Side-chain changes in a nanobody directed at an AP2 domain-containing protein

A glutamate on a helix sat amid largely nonpolar and aromatic side chains at the binding site on the target, an AP2 domain-containing protein from an unclassified Sarcina. The binder was a 119-residue nanobody, numbered sequentially rather than by an antibody scheme. All structures and binding outcomes here were computed, not measured.

Target sequence: MTAKELQKYFKDHLVPSRLYNMKGGHHKNRICLGWDKNRQEWEVYYSEGKAKIGLMQFDNESEACQRMKEEVSTVMELIYGLKIVS

Starting nanobody: QVQLAETGGGLVQPGGARTLSCAASESVSYFYRLGWYRQAPGKPRELVAEIFFVGFKRYGDSLKGRFTISRDNAANTVNLQMNNLAPEDTALYYCNAARYKGGKWYDYWGQGTQVTVSS

The predicted pose of the binder on its target:
Amino acid sequence: MTAKELQKYFKDHLVPSRLYNMKGGHHKNRICLGWDKNRQEWEVYYSEGKAKIGLMQFDNESEACQRMKEEVSTVMELIYGLKIVS
Amino acid sequence: QVQLAETGGGLVQPGGARTLSCAASESVSYFYRLGWYRQAPGKPRELVAEIFFVGFKRYGDSLKGRFTISRDNAANTVNLQMNNLAPEDTALYYCNAARYKGGKWYDYWGQGTQVTVSS
Repeated sequence: MTAKELQKYFKDHLVPSRLYNMKGGHHKNRICLGWDKNRQEWEVYYSEGKAKIGLMQFDNESEACQRMKEEVSTVMELIYGLKIVS
Repeated sequence: QVQLAETGGGLVQPGGARTLSCAASESVSYFYRLGWYRQAPGKPRELVAEIFFVGFKRYGDSLKGRFTISRDNAANTVNLQMNNLAPEDTALYYCNAARYKGGKWYDYWGQGTQVTVSS
């Protein structure tokens, strides 16, 4: 699974765009998927301004995307009571 | 490895308040989930409170809104504010943290701090 495919998946399942970001960086309160050029690794984290909370690091895009999908799905279930099916 | 150290336990009179703190050997912002559990003698360990990396908080069913968990990134602690304490809150309170690293989940526990509410 690529980041492009994952973004389409979130859009197709009507996941609120305010919950996630697919381009890394710093955001006001989003679950983020990013690439760290210096460490040559993928990242999944919660962004609170400049802070990366709960940073998870991956060697490949597919593992990072799978984790990102799982974390967003968990928030959808816990907060909205909505199950996202693959 | 990650070490967790609880402080703030001790004797408390009924109706009293107390704050437990858990210090981590790594930044508390690094963990996917941080939480507090408790165990009274002869009873199973139970969830008291947890905070997820996204800021979502979950509490044990029996606490009736008397307890509050918070993450303090500046102090590098996760804290449990306990109000209106009663003898049934007497227990050993454990800090717990979960982390994802190298394709695996890691679960860490502190040694616990005793809270005793005198009857």

That glutamate, target E71, lay on a helical face with R67, T74, V75, L78 and I79. Beside it were the target's strand residues I31, Y45, Y46, I53, M56, Q57 and F58, and the loop residue G54. Each round changed the incumbent, the best design so far, and was compared with it.

Round 1. S29T, in CDR1, was predicted to strengthen binding. Threonine kept serine's backbone hydrogen bond to target G54 and added packing against target I53, plausibly through its extra methyl group. This design became the incumbent.

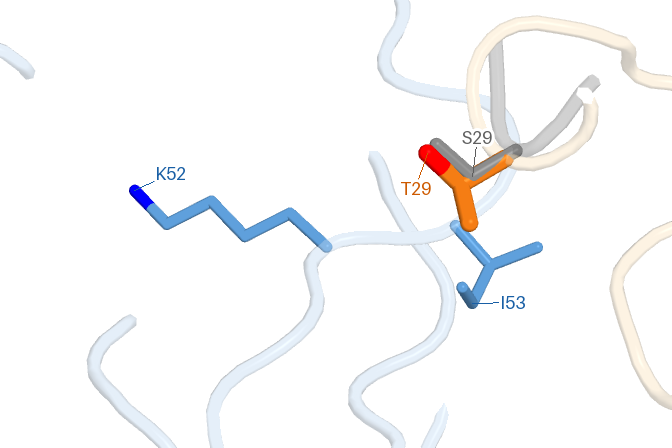
S29T near target K52 and I53, with the old side chain in gray, the new one in orange and target residues in blue. Each close-up shows one of several predicted models, with close polar atoms joined by dashes; the description keeps to bonds found in a majority of the models.

Round 2. F31H+Y32H+F53H was predicted to destabilize the complex and was dropped. Position 31 only grazed target G54 either way, while binder H32 kept a hydrogen bond to target E71 but stopped packing on it. In CDR2, binder H53 also hydrogen-bonded to E71 but lost phenylalanine's packing on target Y45, M56 and E71. Smaller, polar rings may have covered this surface less well, though no single change could be blamed.

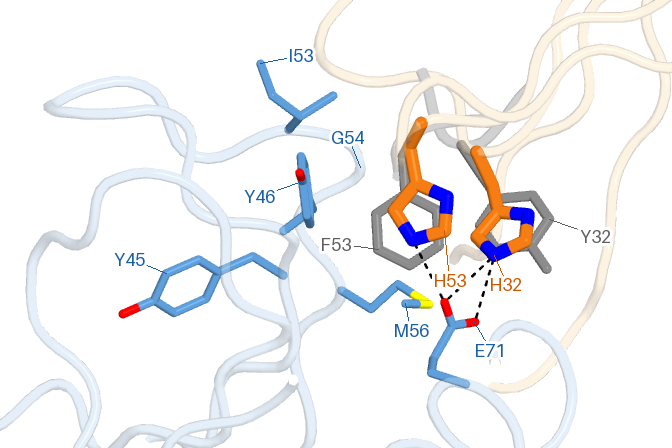
F53H and Y32H among target Y45, Y46, I53, G54, M56 and E71.

Round 3. F53W left predicted binding about the same. Tryptophan retained all of phenylalanine's partners and reached target I31, while a salt bridge from binder framework R71 to target E48 disappeared. The site apparently had room for a larger ring without rewarding it, and F53 stayed.

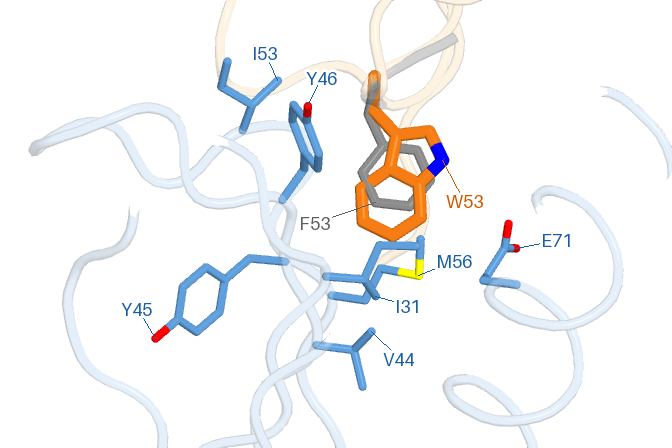
F53W with target I31, Y45, Y46, I53, M56 and E71.

Round 4. Y32A had little effect on the predicted stability of the complex. Alanine still touched target M56 but lost tyrosine's packing and hydrogen bond with target E71, and the R71 salt bridge was again absent. However, binder R33 formed a salt bridge with E71, and binder Y100 and K101 engaged target Q57, which may have compensated. Y32 was retained.

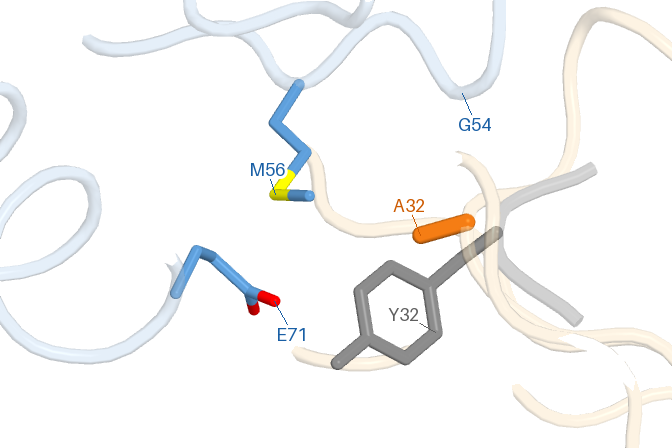
Y32A beside target G54, M56 and E71.

Round 5. Y30W+F53I+W105L was predicted to weaken binding and was discarded. The complex could not be modelled with confidence, so the new contacts were unknown. Binder Y30 and W105 had only brushed the target, making the loss of the extensively packed F53 ring the likeliest, though unproven, cause.

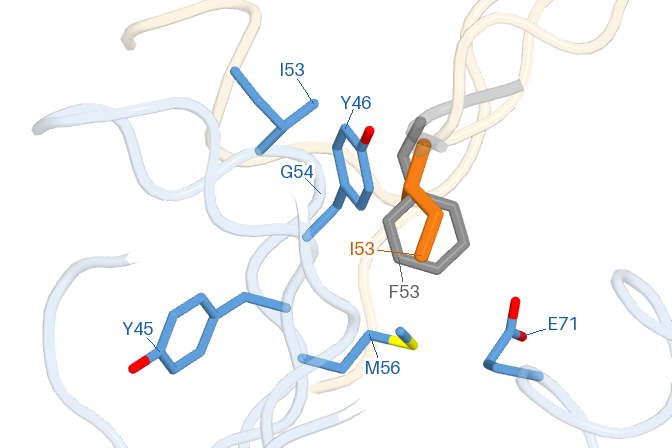
F53I with target Y45, Y46, I53, G54, M56 and E71.

Round 6. For T29I, no appreciable change in binding was predicted. Isoleucine packed on target I53 and made the backbone hydrogen bond to target G54, just as threonine had. Either beta-branched side chain seemed sufficient, and T29 remained.

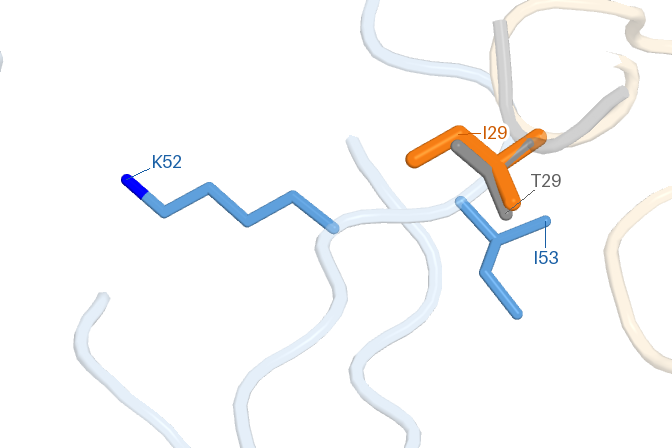
T29I next to target K52 and I53.

Round 7. R99L, in CDR3, was predicted neither to stabilize nor to destabilize the complex. Neither side chain made lasting contact with the target, consistent with a position outside the interface. The incumbent stood.

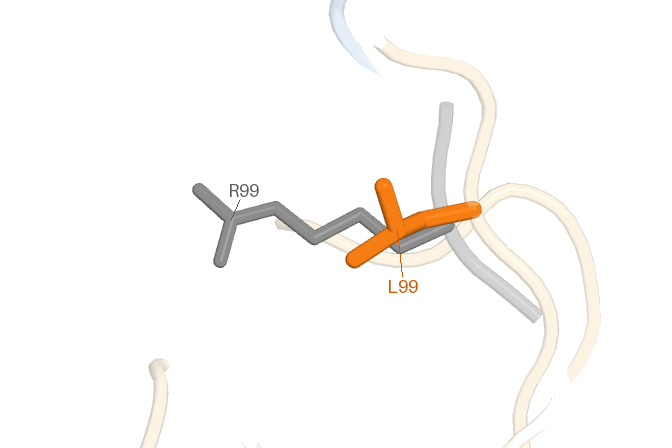
R99L, with no target residue near enough to be drawn.

Round 8. F31Y+Y32F+F56I was predicted to weaken binding greatly and was not kept. The changes added a hydroxyl at a marginal contact, removed the one suited to bonding with target E71, and replaced the ring lying on target L78 and I79. No reliable binding arrangement emerged, so contacts could not explain the size of the loss.

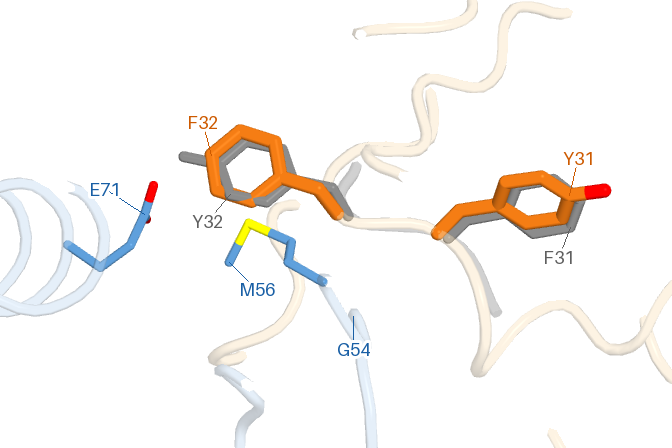
Y32F and F31Y near target G54, M56 and E71.

Round 9. V54T, in CDR2, was predicted to stabilize the complex and was carried forward. Threonine, similar to valine in shape, kept the packing on target I31 and Y46 but gave up target V75. A hydroxyl may have suited a partly exposed position, but no new contact accounted for the gain.

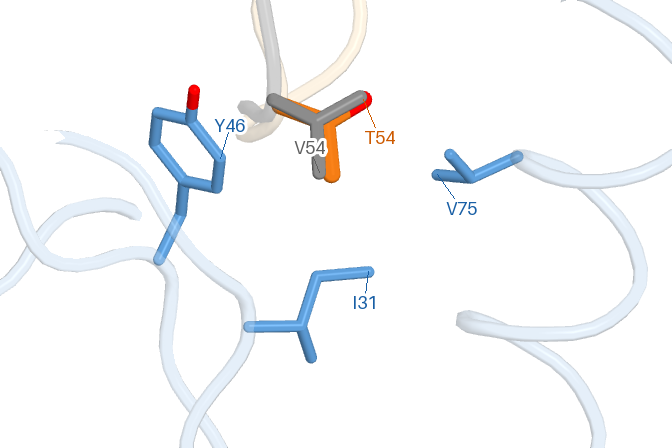
V54T with target I31, Y46 and V75.

Round 10. With Y100W, in CDR3, binding was predicted to strengthen. Tryptophan preserved tyrosine's packing on target M56 and F58 and added a hydrogen bond to the backbone of target Q57. Its indole probably suited this strand by pairing a broad nonpolar face with an NH donor. W100 joined the incumbent.

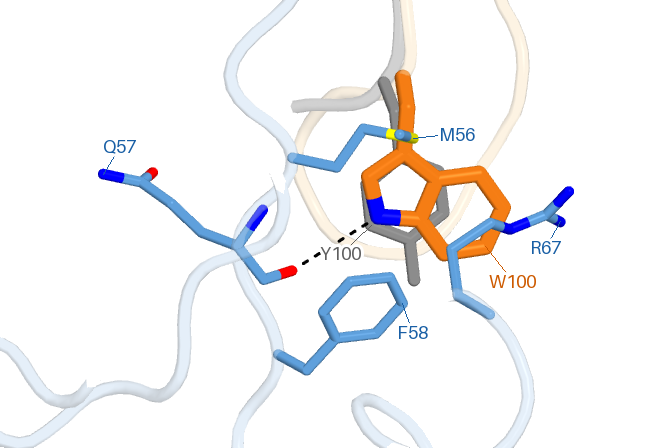
Y100W against target M56, Q57, F58 and R67.

Round 11. Y30N+F56L+K101S was predicted to stabilize the complex, and all three changes were adopted. Position 30 still barely met target G54, and position 101 had no steady partner before or after. The visible difference was at binder position 56, where phenylalanine had rested on target L78 and I79 and leucine now lay against T74, V75 and I79. This round alone could not apportion the credit.

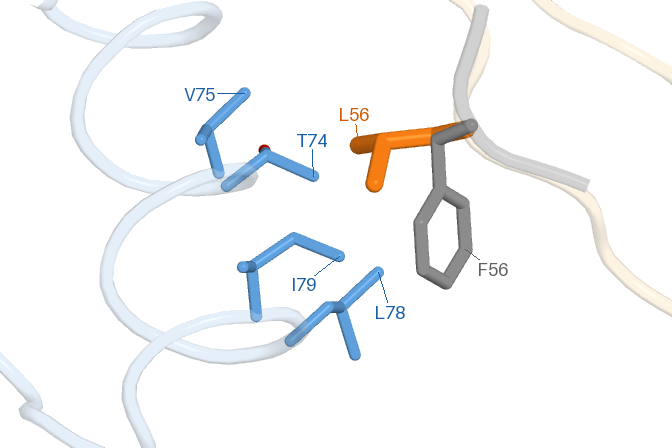
F56L along target T74, V75, L78 and I79.

Round 12. Y32H, now on its own, was predicted to weaken binding, so tyrosine stayed. Histidine kept the packing on target M56 and E71 and the hydrogen bond to E71, leaving the loss unexplained by contacts. Since alanine had been tolerated earlier, when binder R33 engaged E71, side-chain size alone was an unlikely explanation.

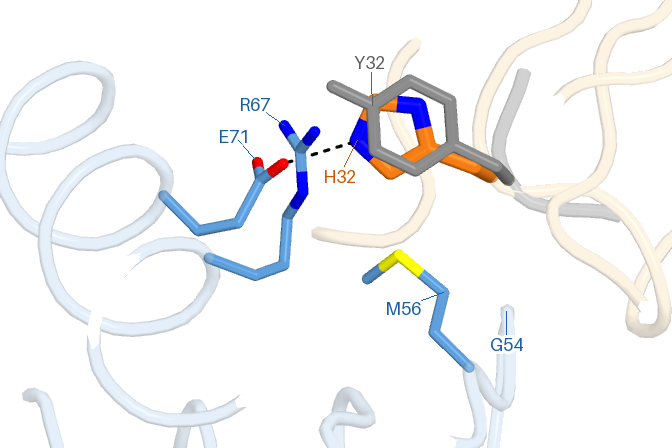
Y32H with target G54, M56, R67 and E71.

Round 13. Y32M+F53L+L56A was predicted to destabilize the complex and was set aside. Binder M32 lost contact with target E71, binder L53 lost target M56 and E71, and binder A56 touched target L78 and I79 in place of T74 and V75. New packing of binder F52 and T54 on the helix apparently did not make up for these combined losses.

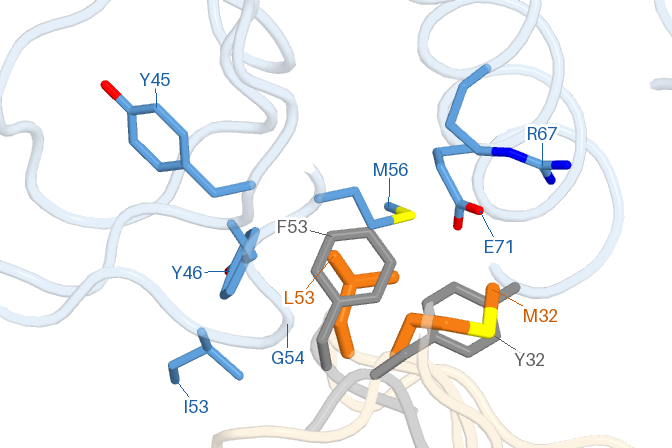
F53L and Y32M among target Y45, Y46, I53, G54, M56, R67 and E71.

Round 14. Binding was predicted to weaken with W100L, and W100 was kept. Leucine still packed on target M56 and F58, but its side chain had no donor, and the hydrogen bond to the target Q57 backbone vanished. Together with round 10, this suggested that the bond mattered, although tryptophan's larger surface may also have helped.

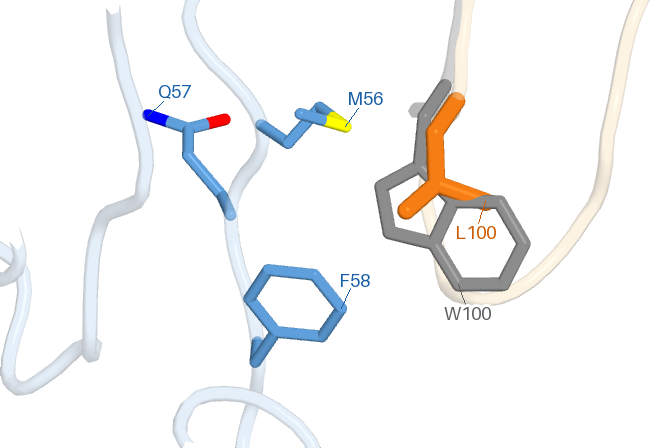
W100L beside target M56, Q57 and F58.

Round 15. F53I+T54Y+W105Q was predicted to destabilize the complex severely and was rejected. Isoleucine at binder position 53 held only target Y46 and I53, and binder Q105 made no steady contact. Binder Y54 reached target T74 and V75 and hydrogen-bonded to E71, while binder Y32 lost E71 and W100 lost its bond to target Q57. The bulky tyrosine may have displaced established interactions, but it was not tested alone.

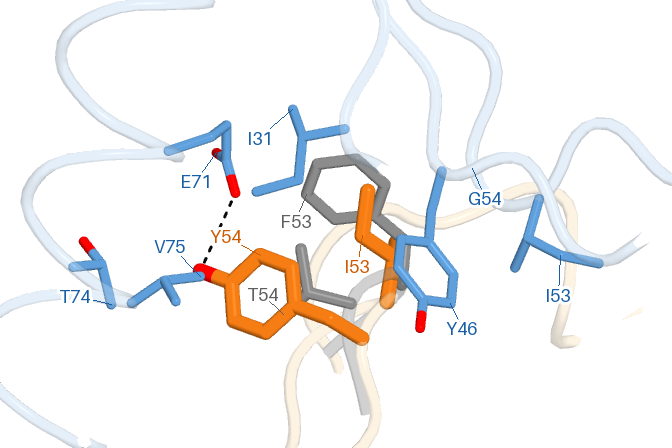
F53I and T54Y with target I31, Y46, I53, G54, E71, T74 and V75.

Round 16. L56F was predicted to weaken binding, and leucine was retained. Phenylalanine returned to target L78 and I79, abandoning T74 and V75. This reversal isolated one change from round 11 and suggested that leucine fitted the helical face better than a flat ring did.

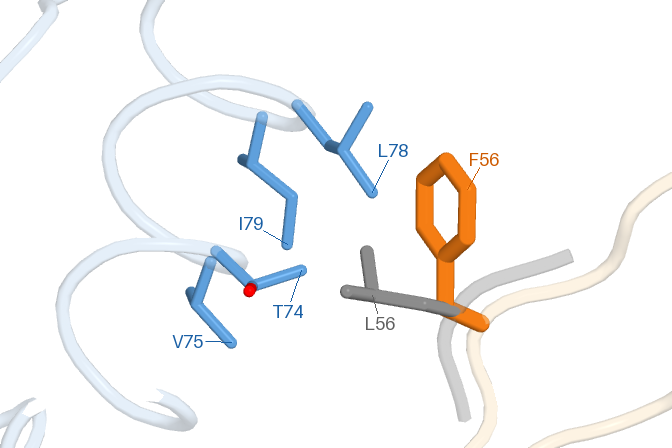
L56F along target T74, V75, L78 and I79.

The best design overall came from round 11 and carried S29T+Y30N+V54T+F56L+Y100W+K101S. It had a confidently modelled interface and was predicted to bind much more strongly than the starting nanobody.

Final nanobody: QVQLAETGGGLVQPGGARTLSCAASESVTNFYRLGWYRQAPGKPRELVAEIFFTGLKRYGDSLKGRFTISRDNAANTVNLQMNNLAPEDTALYYCNAARWSGGKWYDYWGQGTQVTVSS

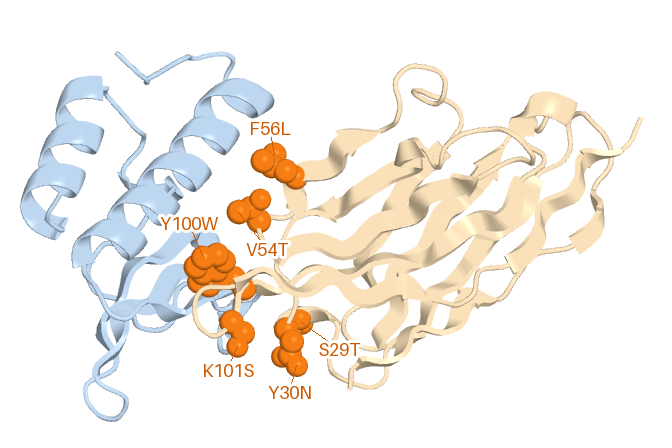
The whole final complex, with the target in pale blue, the binder in pale orange and side chains differing from the start as orange spheres.

For this target, the predictions favored an aromatic ring at binder position 53, phenylalanine or tryptophan, spanning target Y45, Y46, I53, G54, M56 and E71. They favored tryptophan at 100, packed on target M56 and F58 and bonded to the Q57 backbone, and leucine at 56, against target T74, V75 and I79. Position 29 suited a beta-branched residue on target I53, with its backbone bonded to target G54, and position 54 suited threonine beside target I31 and Y46. Tyrosine at 32 served as a partner for target E71, although binder R33 could apparently stand in.

The predictions argued against histidine at 32, leucine at 100 and phenylalanine at 56. Aliphatic residues or histidine at 53, and tyrosine at 54, also looked best avoided, though these were tested only alongside other changes.